# A minibinder for a DUF4274 domain-containing protein

The target is a DUF4274 domain-containing protein from Bacteroidota, possibly one domain of it: MNPTVERIINQCNSKERLECVEKLDNEIDLYSLMENYNWDDGFEIPYTVVTHKKCDLGLALMLFWEFDEPQLYYENPQSEWLYSKYETKSEIKFKIEFCEQLINGIRNGEFKKGANEYDTGFFGEHLYFGDERKTKIRKLKTKRALEKYEEKFLKPCLAEK

The starting design is a 77-residue minibinder: MSEEEEKEAARQIARGLTLEAIDELIALSEGDPDMYADALATKAEIEAVYASNLPLSSQVNQGKRRIKALKRRHLLP

Predicted complex (target, then binder):
């Protein structure tokens, strides 16, 4: 873990933590931050990241696929999992705003391809050239996922060969 | 045992279950070199998280997240 990211994660002062996140200037450090962020600490930092000018498509796809809330919001914005009786109005507001910014950003092509790669597990049959079994599995997974998700959420963000 | 101690004990159990789950996925990946390499890397990441100074709740959360992602990349639902 990058020492700068490590200091942000271990920072006791939440105001300083937000300012340090806003000042991060590269895509790799934002990704590392979110890889190591404890989501029990709330959605203010996730919201700050998803609105950050260095949040690229790879990071956006990681946020969508590796955390429950964006998927729950995509499927049903009224899901009870989004609204805990133990959360404050501010905590819930950031959670919803994070999900909306992330989902609309992916849907509208607002996140640009950058340094971060992310394999969604869908499409990308070329990754298994010469392996008919793995290619067929990836095609089947993709066909099933298209019944539920828009294509822009499924295409992996990978470097071109 | 206090409520806090019960929660912490449950988190230790969840950590152990995650290590069992990744070992099962490594075994399941026999004959699949891409999944095998990915599962070994995933295990190494989980072990690094477990050796860190992160709160136990964060360690459990990160372990579960990595297992979910590995399964999504390689397995049918």
């Amino acid at each position: 873990m990058n020492p700068t990211v490590e200091r942000i994660i271990n920072q006791c002062n939440s105001k300083e933590r937000l300012e340090c996140v806003e000042k991060l200037d590269n895509e790799i450090d934002l990704y590392s931050l979110m890889e190591n962020y404890n989501w029990d600490d709330g959605f203010e930092i996730p919201y700050t990241v998803v609105t950050h000018k260095k949040c690229d498509l790879g990071l956006a796809l990681m946020l969508f696929w590796e955390f429950d809330e964006p998927q729950l919001y995509y499927e049903n914005p009224q899901s009870e999992w989004l609204y805990s009786k133990y959360e404050t109005k501010s905590e819930i507001k950031f959670k919803i705003e994070f999900c909306e910014q992330l989902i609309n950003g992916i849907r509208n092509g607002e996140f640009k391809k950058g340094a971060n790669e992310y394999d969604t597990g869908f499409f990308g049959e070329h990754l298994y050239f010469g392996d008919e079994r793995k290619t067929k599995i990836r095609k089947l997974k993709t066909k099933r996922a298209l019944e539920k998700y828009e294509e822009k959420f499924l295409k992996p963000c990978l470097a071109e060969k | 045992m206090s409520e806090e101690e019960e929660k912490e004990a449950a988190r230790q159990i969840a950590r152990g279950l995650t290590l069992e789950a990744i070992d099962e996925l490594i075994a399941l990946s026999e004959g699949d070199p891409d999944m095998y390499a990915d599962a070994l890397a995933t295990k190494a990441e989980i072990e690094a998280v477990y050796a860190s100074n992160l709160p136990l709740s964060s360690q459990v959360n990160q372990g579960k997240r990595r297992i979910k992602a590995l399964k999504r990349r390689h397995l049918l639902p």

The binder's helix 3 lies along a polar stretch of the target around Glu35, Asn36 and Asn38, then passes target Trp65, Glu66, Phe67 and Asp68 to reach the target loop from Tyr118 to Phe122. The binder's C-terminal tail and the start of its helix 2 meet the target between Tyr128 and Lys141.

All structures and binding effects here come from computation, not experiment. Each mutant is made from the running best, initially the starting design, and compared with it.

## Helix 3 and the target's Glu35 to Asp40 stretch

The first mutant is p.Ser57Asn, in helix 3, where the serine only grazes target Asn38 and Asp40. The replacement is predicted to compromise affinity severely. The model cannot place this binder reliably, so there are no new contacts to read. The larger amide may not fit so close to the target, and Ser57 stays.

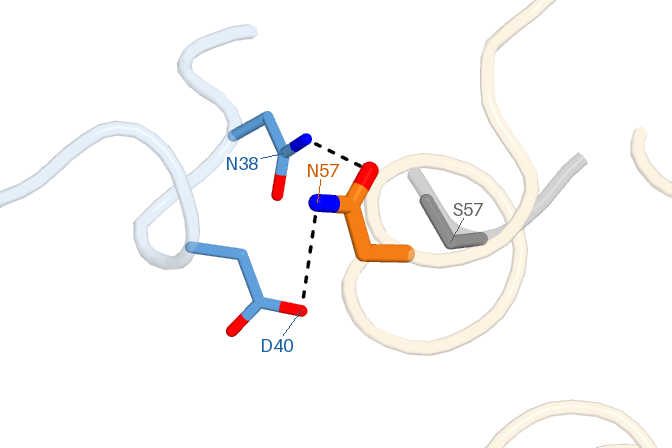
Binder p.Ser57Asn beside target Asn38 and Asp40, with the old side chain gray, the new one orange and target residues blue. In every panel, a dashed line is a polar contact in that particular model; a bond that most other predictions lack is treated as absent in the text.

Next, p.Ile22Val in helix 1 is paired with p.Asn61Gln in helix 3. Neither original residue has a steady contact with the target. By the model's reckoning, this mutant is a stronger binder than the running best, and both replacements are carried forward. Val22 still makes no lasting contact, while Gln61 hydrogen-bonds to target Asn38, Asp40 and the backbone of Trp39. Glutamine's extra methylene plausibly brings the amide within reach, although neither replacement is tested alone.

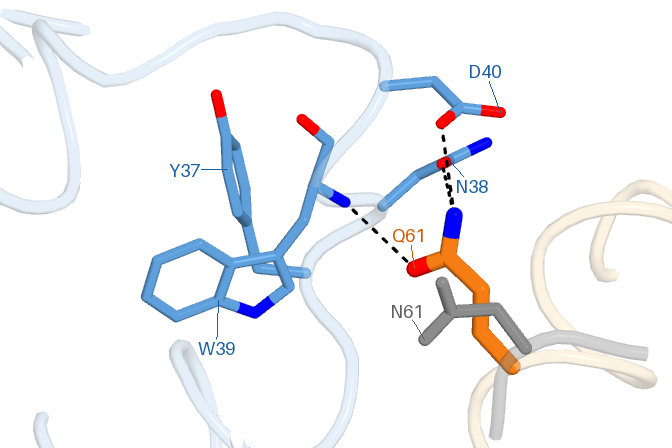
Binder p.Asn61Gln with target Tyr37, Asn38, Trp39 and Asp40.

The neighboring replacement p.Gln62Asn shortens a side chain that just brushes target Glu35 and Asn36. This mutant is expected to bind the target better, and it becomes the running best. Asn62 hydrogen-bonds to target Asn36 and the backbone of Glu35, suggesting that a shorter polar group suits this spacing. In the preceding loop, binder Asn53 gains a hydrogen bond to target Glu6, and binder Leu54 settles against target Met1 and Ile9. Some contacts go, including Gln61's bond to target Asp40 and binder Arg65's salt bridge with target Glu66.

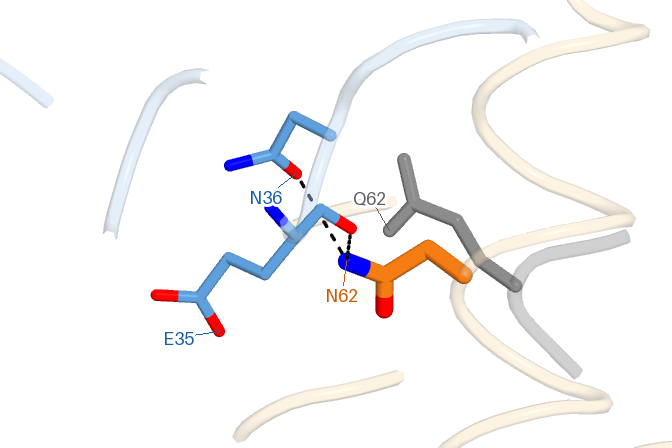
Binder p.Gln62Asn with target Glu35 and Asn36.

## Helix 3, the tail and helix 2

Another mutant combines p.Arg65Phe and p.Arg72Ile in helix 3. Binder Arg65 hydrogen-bonds to the backbone of target Glu35 and lies against target Glu66 and Phe67. Binder Arg72 hydrogen-bonds to target Tyr118 and the backbones of target Trp65 and Thr120, rests against Trp65 and Phe122, and has a backbone hydrogen bond to Lys141. The modelled hold on the target becomes much looser, and the pair is dropped. Phe65 packs against target Glu35, Met62 and Glu66, while Ile72 touches only Thr120. Neither side chain can hydrogen-bond, a likely cost, but their shares of the loss cannot be separated.

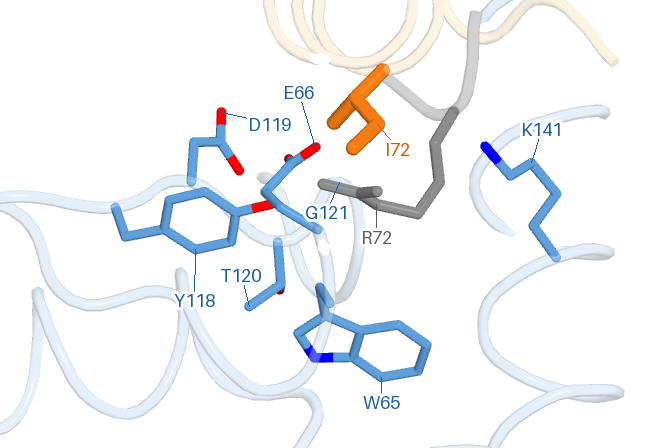
Binder p.Arg72Ile with target Trp65, Glu66, Tyr118 to Gly121, and Lys141.

Binder Arg72, with that same network, changes again in p.Arg72Asn, together with p.His74Ile, which removes a histidine hydrogen-bonded to target Lys134. The predicted consequence is greatly weakened binding, so neither is kept. Asn72 retains only the bonds to the target's Trp65 backbone and Lys141, and Ile74 hardly reaches Lys141. The binder also shifts, and its Asp32 and Asp34 lose contact with target Lys134 and Tyr128, respectively. Asparagine is probably too short to stand in for arginine, though the lost histidine may contribute.

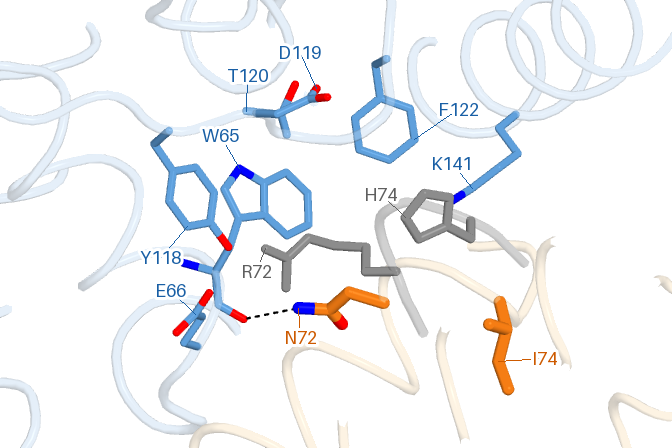
Binder p.Arg72Asn and p.His74Ile, with target residues including Trp65, Tyr118, Thr120, Phe122 and Lys141.

In helix 2, p.Met35Ser replaces a methionine that only skims target Lys134. Set against the running best, this mutant is computed to be by far the weaker binder, and Met35 stays. Ser35 has no steady target contact. Nearby, binder Asp32 loses a salt bridge with target Arg133 and binder His74 its bond to target Lys134, although binder Asp34 gains a salt bridge with Lys134. Methionine's own contact hardly explains so large an effect; it may support the binder's local structure.

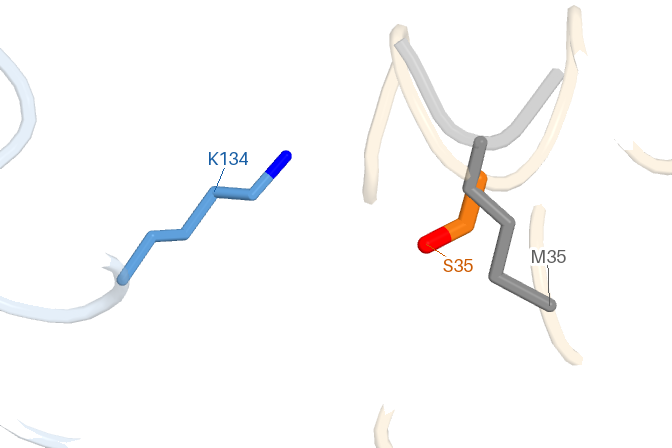
Binder p.Met35Ser beside target Lys134.

The pair p.Arg72Ala and p.Leu76Tyr alters both the arginine that reaches target Trp65, Tyr118 and Thr120 and a tail leucine nestled against target Ile137, Leu140 and Lys141. These replacements are predicted to cut affinity sharply and are discarded. No dependable complex emerges. Alanine cannot supply arginine's side-chain hydrogen bonds, and tyrosine may be too bulky for leucine's place, but either or both could be responsible.

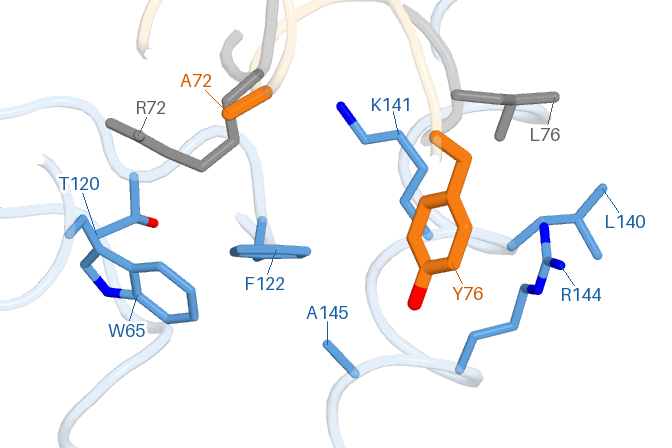
Binder p.Arg72Ala and p.Leu76Tyr, with target residues including Trp65, Thr120, Phe122, Leu140 and Lys141.

## The middle of helix 3

With p.Asn62Ser and p.Lys68Leu, the binder gives up the asparagine bonded to target Glu35 and Asn36 and a lysine that forms a salt bridge with target Asp68. The model rates this mutant about as good a binder as the running best, which stays in place. Ser62 makes the same hydrogen bonds as asparagine, while Leu68 has no steady contact. A small hydroxyl apparently serves at position 62, and the salt bridge seems dispensable, unless opposing effects cancel.

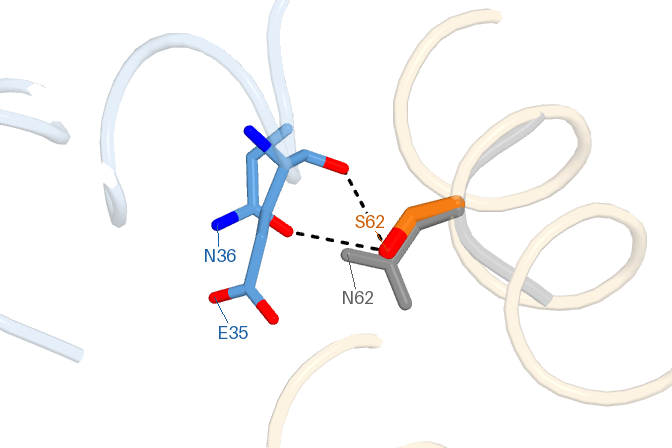
Binder p.Asn62Ser with target Glu35 and Asn36.

Binder Asn62 is also replaced in p.Asn62Leu, accompanied by p.Arg66Tyr, where the arginine forms a salt bridge with target Glu35. This mutant is expected to bind far worse and is set aside. The model finds no convincing way to dock it. Leucine cannot hydrogen-bond through its side chain and tyrosine has no positive charge, so both look poorly matched to this polar, acidic patch, though neither is isolated.

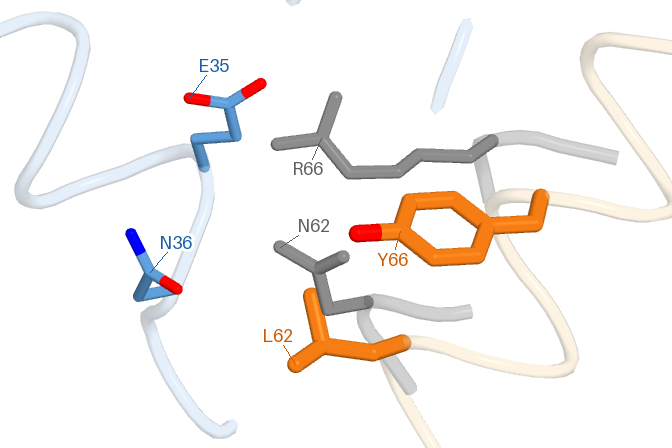
Binder p.Asn62Leu and p.Arg66Tyr with target Glu35 and Asn36.

The replacement p.Lys68Arg exchanges one basic residue for another at the salt bridge with target Asp68. The modelled hold is neither appreciably tighter nor looser, and Lys68 is retained. Arg68 forms the same bridge, while binder Arg65 loses its bond to the target's Glu35 backbone. Since leucine is also tolerated in a double mutant, position 68 probably contributes little.

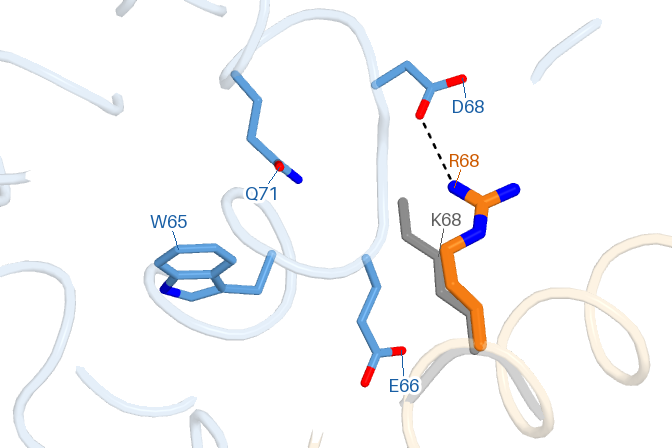
Binder p.Lys68Arg with target Trp65, Glu66, Asp68 and Gln71.

## The loops flanking helix 3

In the tail, p.Leu75Tyr enlarges a residue that is only lightly in touch with target Lys141. The computed result is much weaker binding, so Leu75 stays. Tyr75 makes new contacts, hydrogen-bonding to the backbone of target Gly121 and packing against Ile137, Arg138 and Lys141. However, binder Arg72 loses its bonds to target Trp65 and Lys141 and its packing against Phe122. The ring seems to gain its contacts at the expense of more valuable ones.

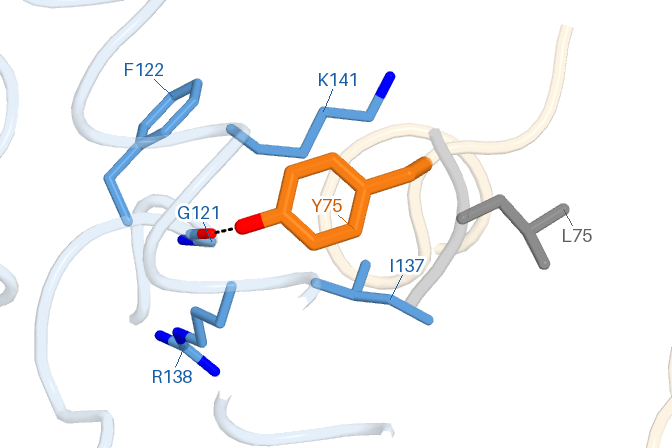
Binder p.Leu75Tyr with target Gly121, Phe122, Ile137, Arg138 and Lys141.

In the loop before helix 3, p.Pro55Thr replaces a proline with only glancing contact to target Ile9 and Asn10. The predicted affinity is about level with the running best, and the mutant is not adopted. Thr55 merely brushes target Asn38. Binder Leu54 leaves target Met1 and Ile9 and binder Asn62 loses target Asn36, while binder Ser57 bonds to target Asp40 and binder Arg65 regains its salt bridge with target Glu66. These gains and losses may roughly balance.

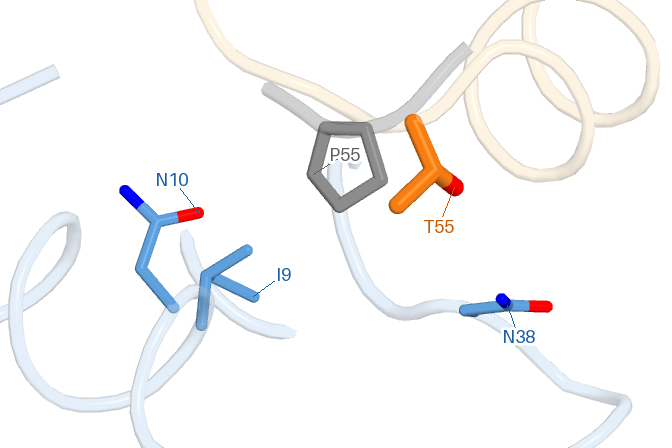
Binder p.Pro55Thr with target Ile9, Asn10 and Asn38.

## Polar contacts along helix 3 and its leading loop

Here p.Arg72Asn is made alone, removing the side chain that links target Trp65, Tyr118, Thr120 and Phe122. By the model's estimate, the mutant is a far weaker binder than the running best, and Arg72 is kept. Asn72 preserves only the backbone bond to target Lys141. This replacement is therefore enough for a large loss without p.His74Ile. The site appears to need arginine's reach and guanidinium group, consistent with the double mutants carrying isoleucine or alanine here.

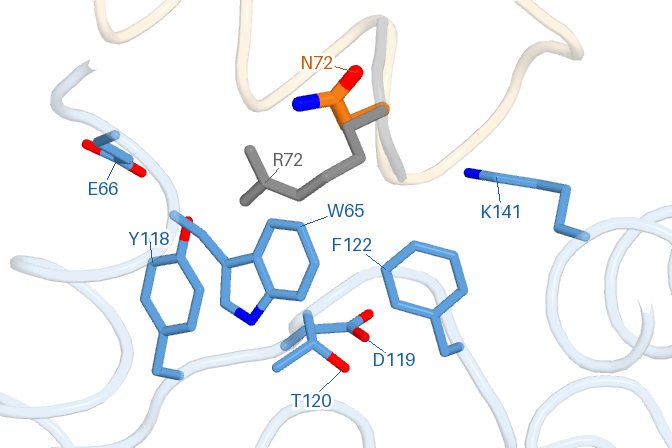
Binder p.Arg72Asn with target residues including Trp65, Tyr118, Thr120, Phe122 and Lys141.

The loop replacement p.Asn53Gly removes a side chain from a residue hydrogen-bonded to target Glu6. Binding is expected to be about the same, and Asn53 remains. Gly53 uses its backbone to bond to target Glu6 and Asn10, which probably makes up for the missing amide.

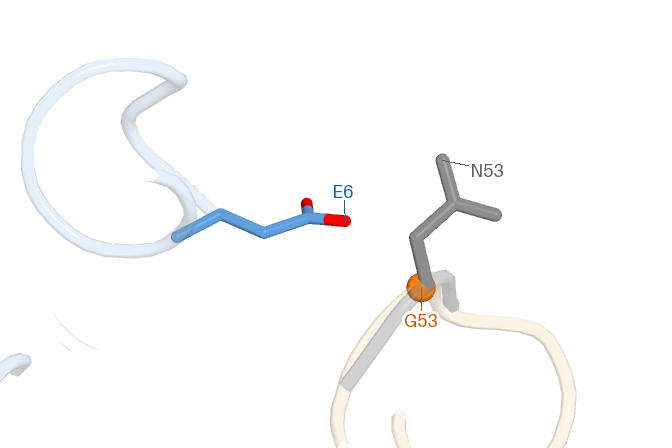
Binder p.Asn53Gly beside target Glu6.

In p.Arg65His, a ring replaces the arginine that bonds to the target's Glu35 backbone and lies against target Glu66 and Phe67. The modelled hold is essentially unchanged, and the running best stands. His65 keeps the packing and hydrogen-bonds to the backbone of target Glu66 instead. Arginine thus seems optional here. The earlier loss with Phe65 says little about this position, because that mutant also lacks Arg72.

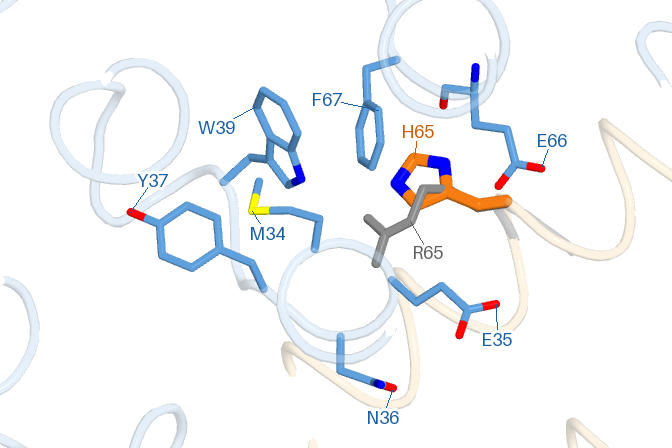
Binder p.Arg65His with target residues including Glu35, Glu66 and Phe67.

The pair p.Gln61Asn and p.Asn62Gln restores the starting residues at both positions. Binder Gln61 bonds to target Asn38 and the Trp39 backbone, and binder Asn62 to target Asn36 and the Glu35 backbone. The predicted consequence is greatly weakened binding, and the pair is rejected. Asn61 has no steady contact, Gln62 bonds only to Asn36, and binder Asn53 and Leu54 lose target Glu6 and Met1, respectively. Amide chemistry is unchanged, so side-chain length is the likely cause. Val22 is still present and evidently cannot offset the swap.

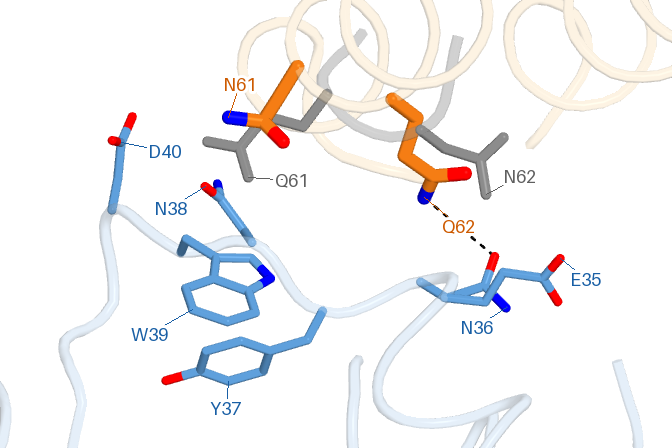
Binder p.Gln61Asn and p.Asn62Gln with target Glu35 through Asp40.

## The overall best design

The overall best carries p.Ile22Val, p.Asn61Gln and p.Gln62Asn. It is predicted to bind far better than the starting design, with a confidently modelled interface.

Its sequence is: MSEEEEKEAARQIARGLTLEAVDELIALSEGDPDMYADALATKAEIEAVYASNLPLSSQVQNGKRRIKALKRRHLLP

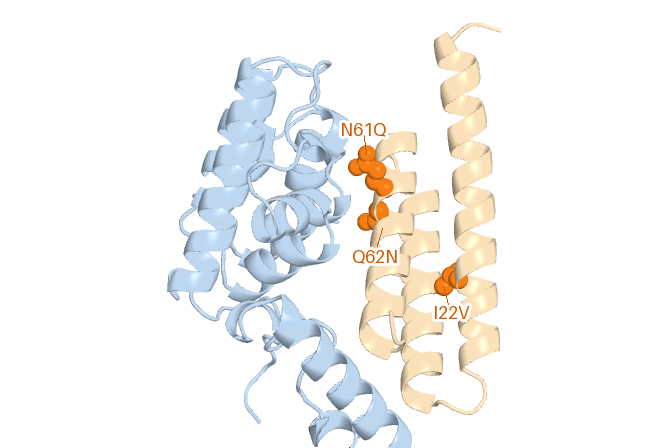
The whole final complex, with the target pale blue, the binder pale orange and side chains that differ from the start as orange spheres.

## What the target wants from a binder

The predictions favor a helix anchored by hydrogen bonds in two regions. At one end, binder Arg72 reaches target Trp65, Tyr118, Thr120 and Phe122, and every mutant lacking it fares far worse. At the other, the target's Glu35 to Trp39 stretch suits the longer glutamine at binder position 61 and a short polar residue at 62, asparagine or probably serine.

The models also favor keeping binder Ser57, Met35 and Leu75, despite their modest direct contacts. Binder Arg66 and Leu76 supply a salt bridge and hydrophobic packing, but are tested only in pairs. Binder positions 53, 55, 65 and 68 accept some variation without predicted gain. The changes to avoid are shortening Arg72, enlarging Ser57 to asparagine, trimming Met35 to serine, stripping hydrogen bonds and charge together opposite target Glu35 and Asn36, and adding tail bulk that disturbs Arg72.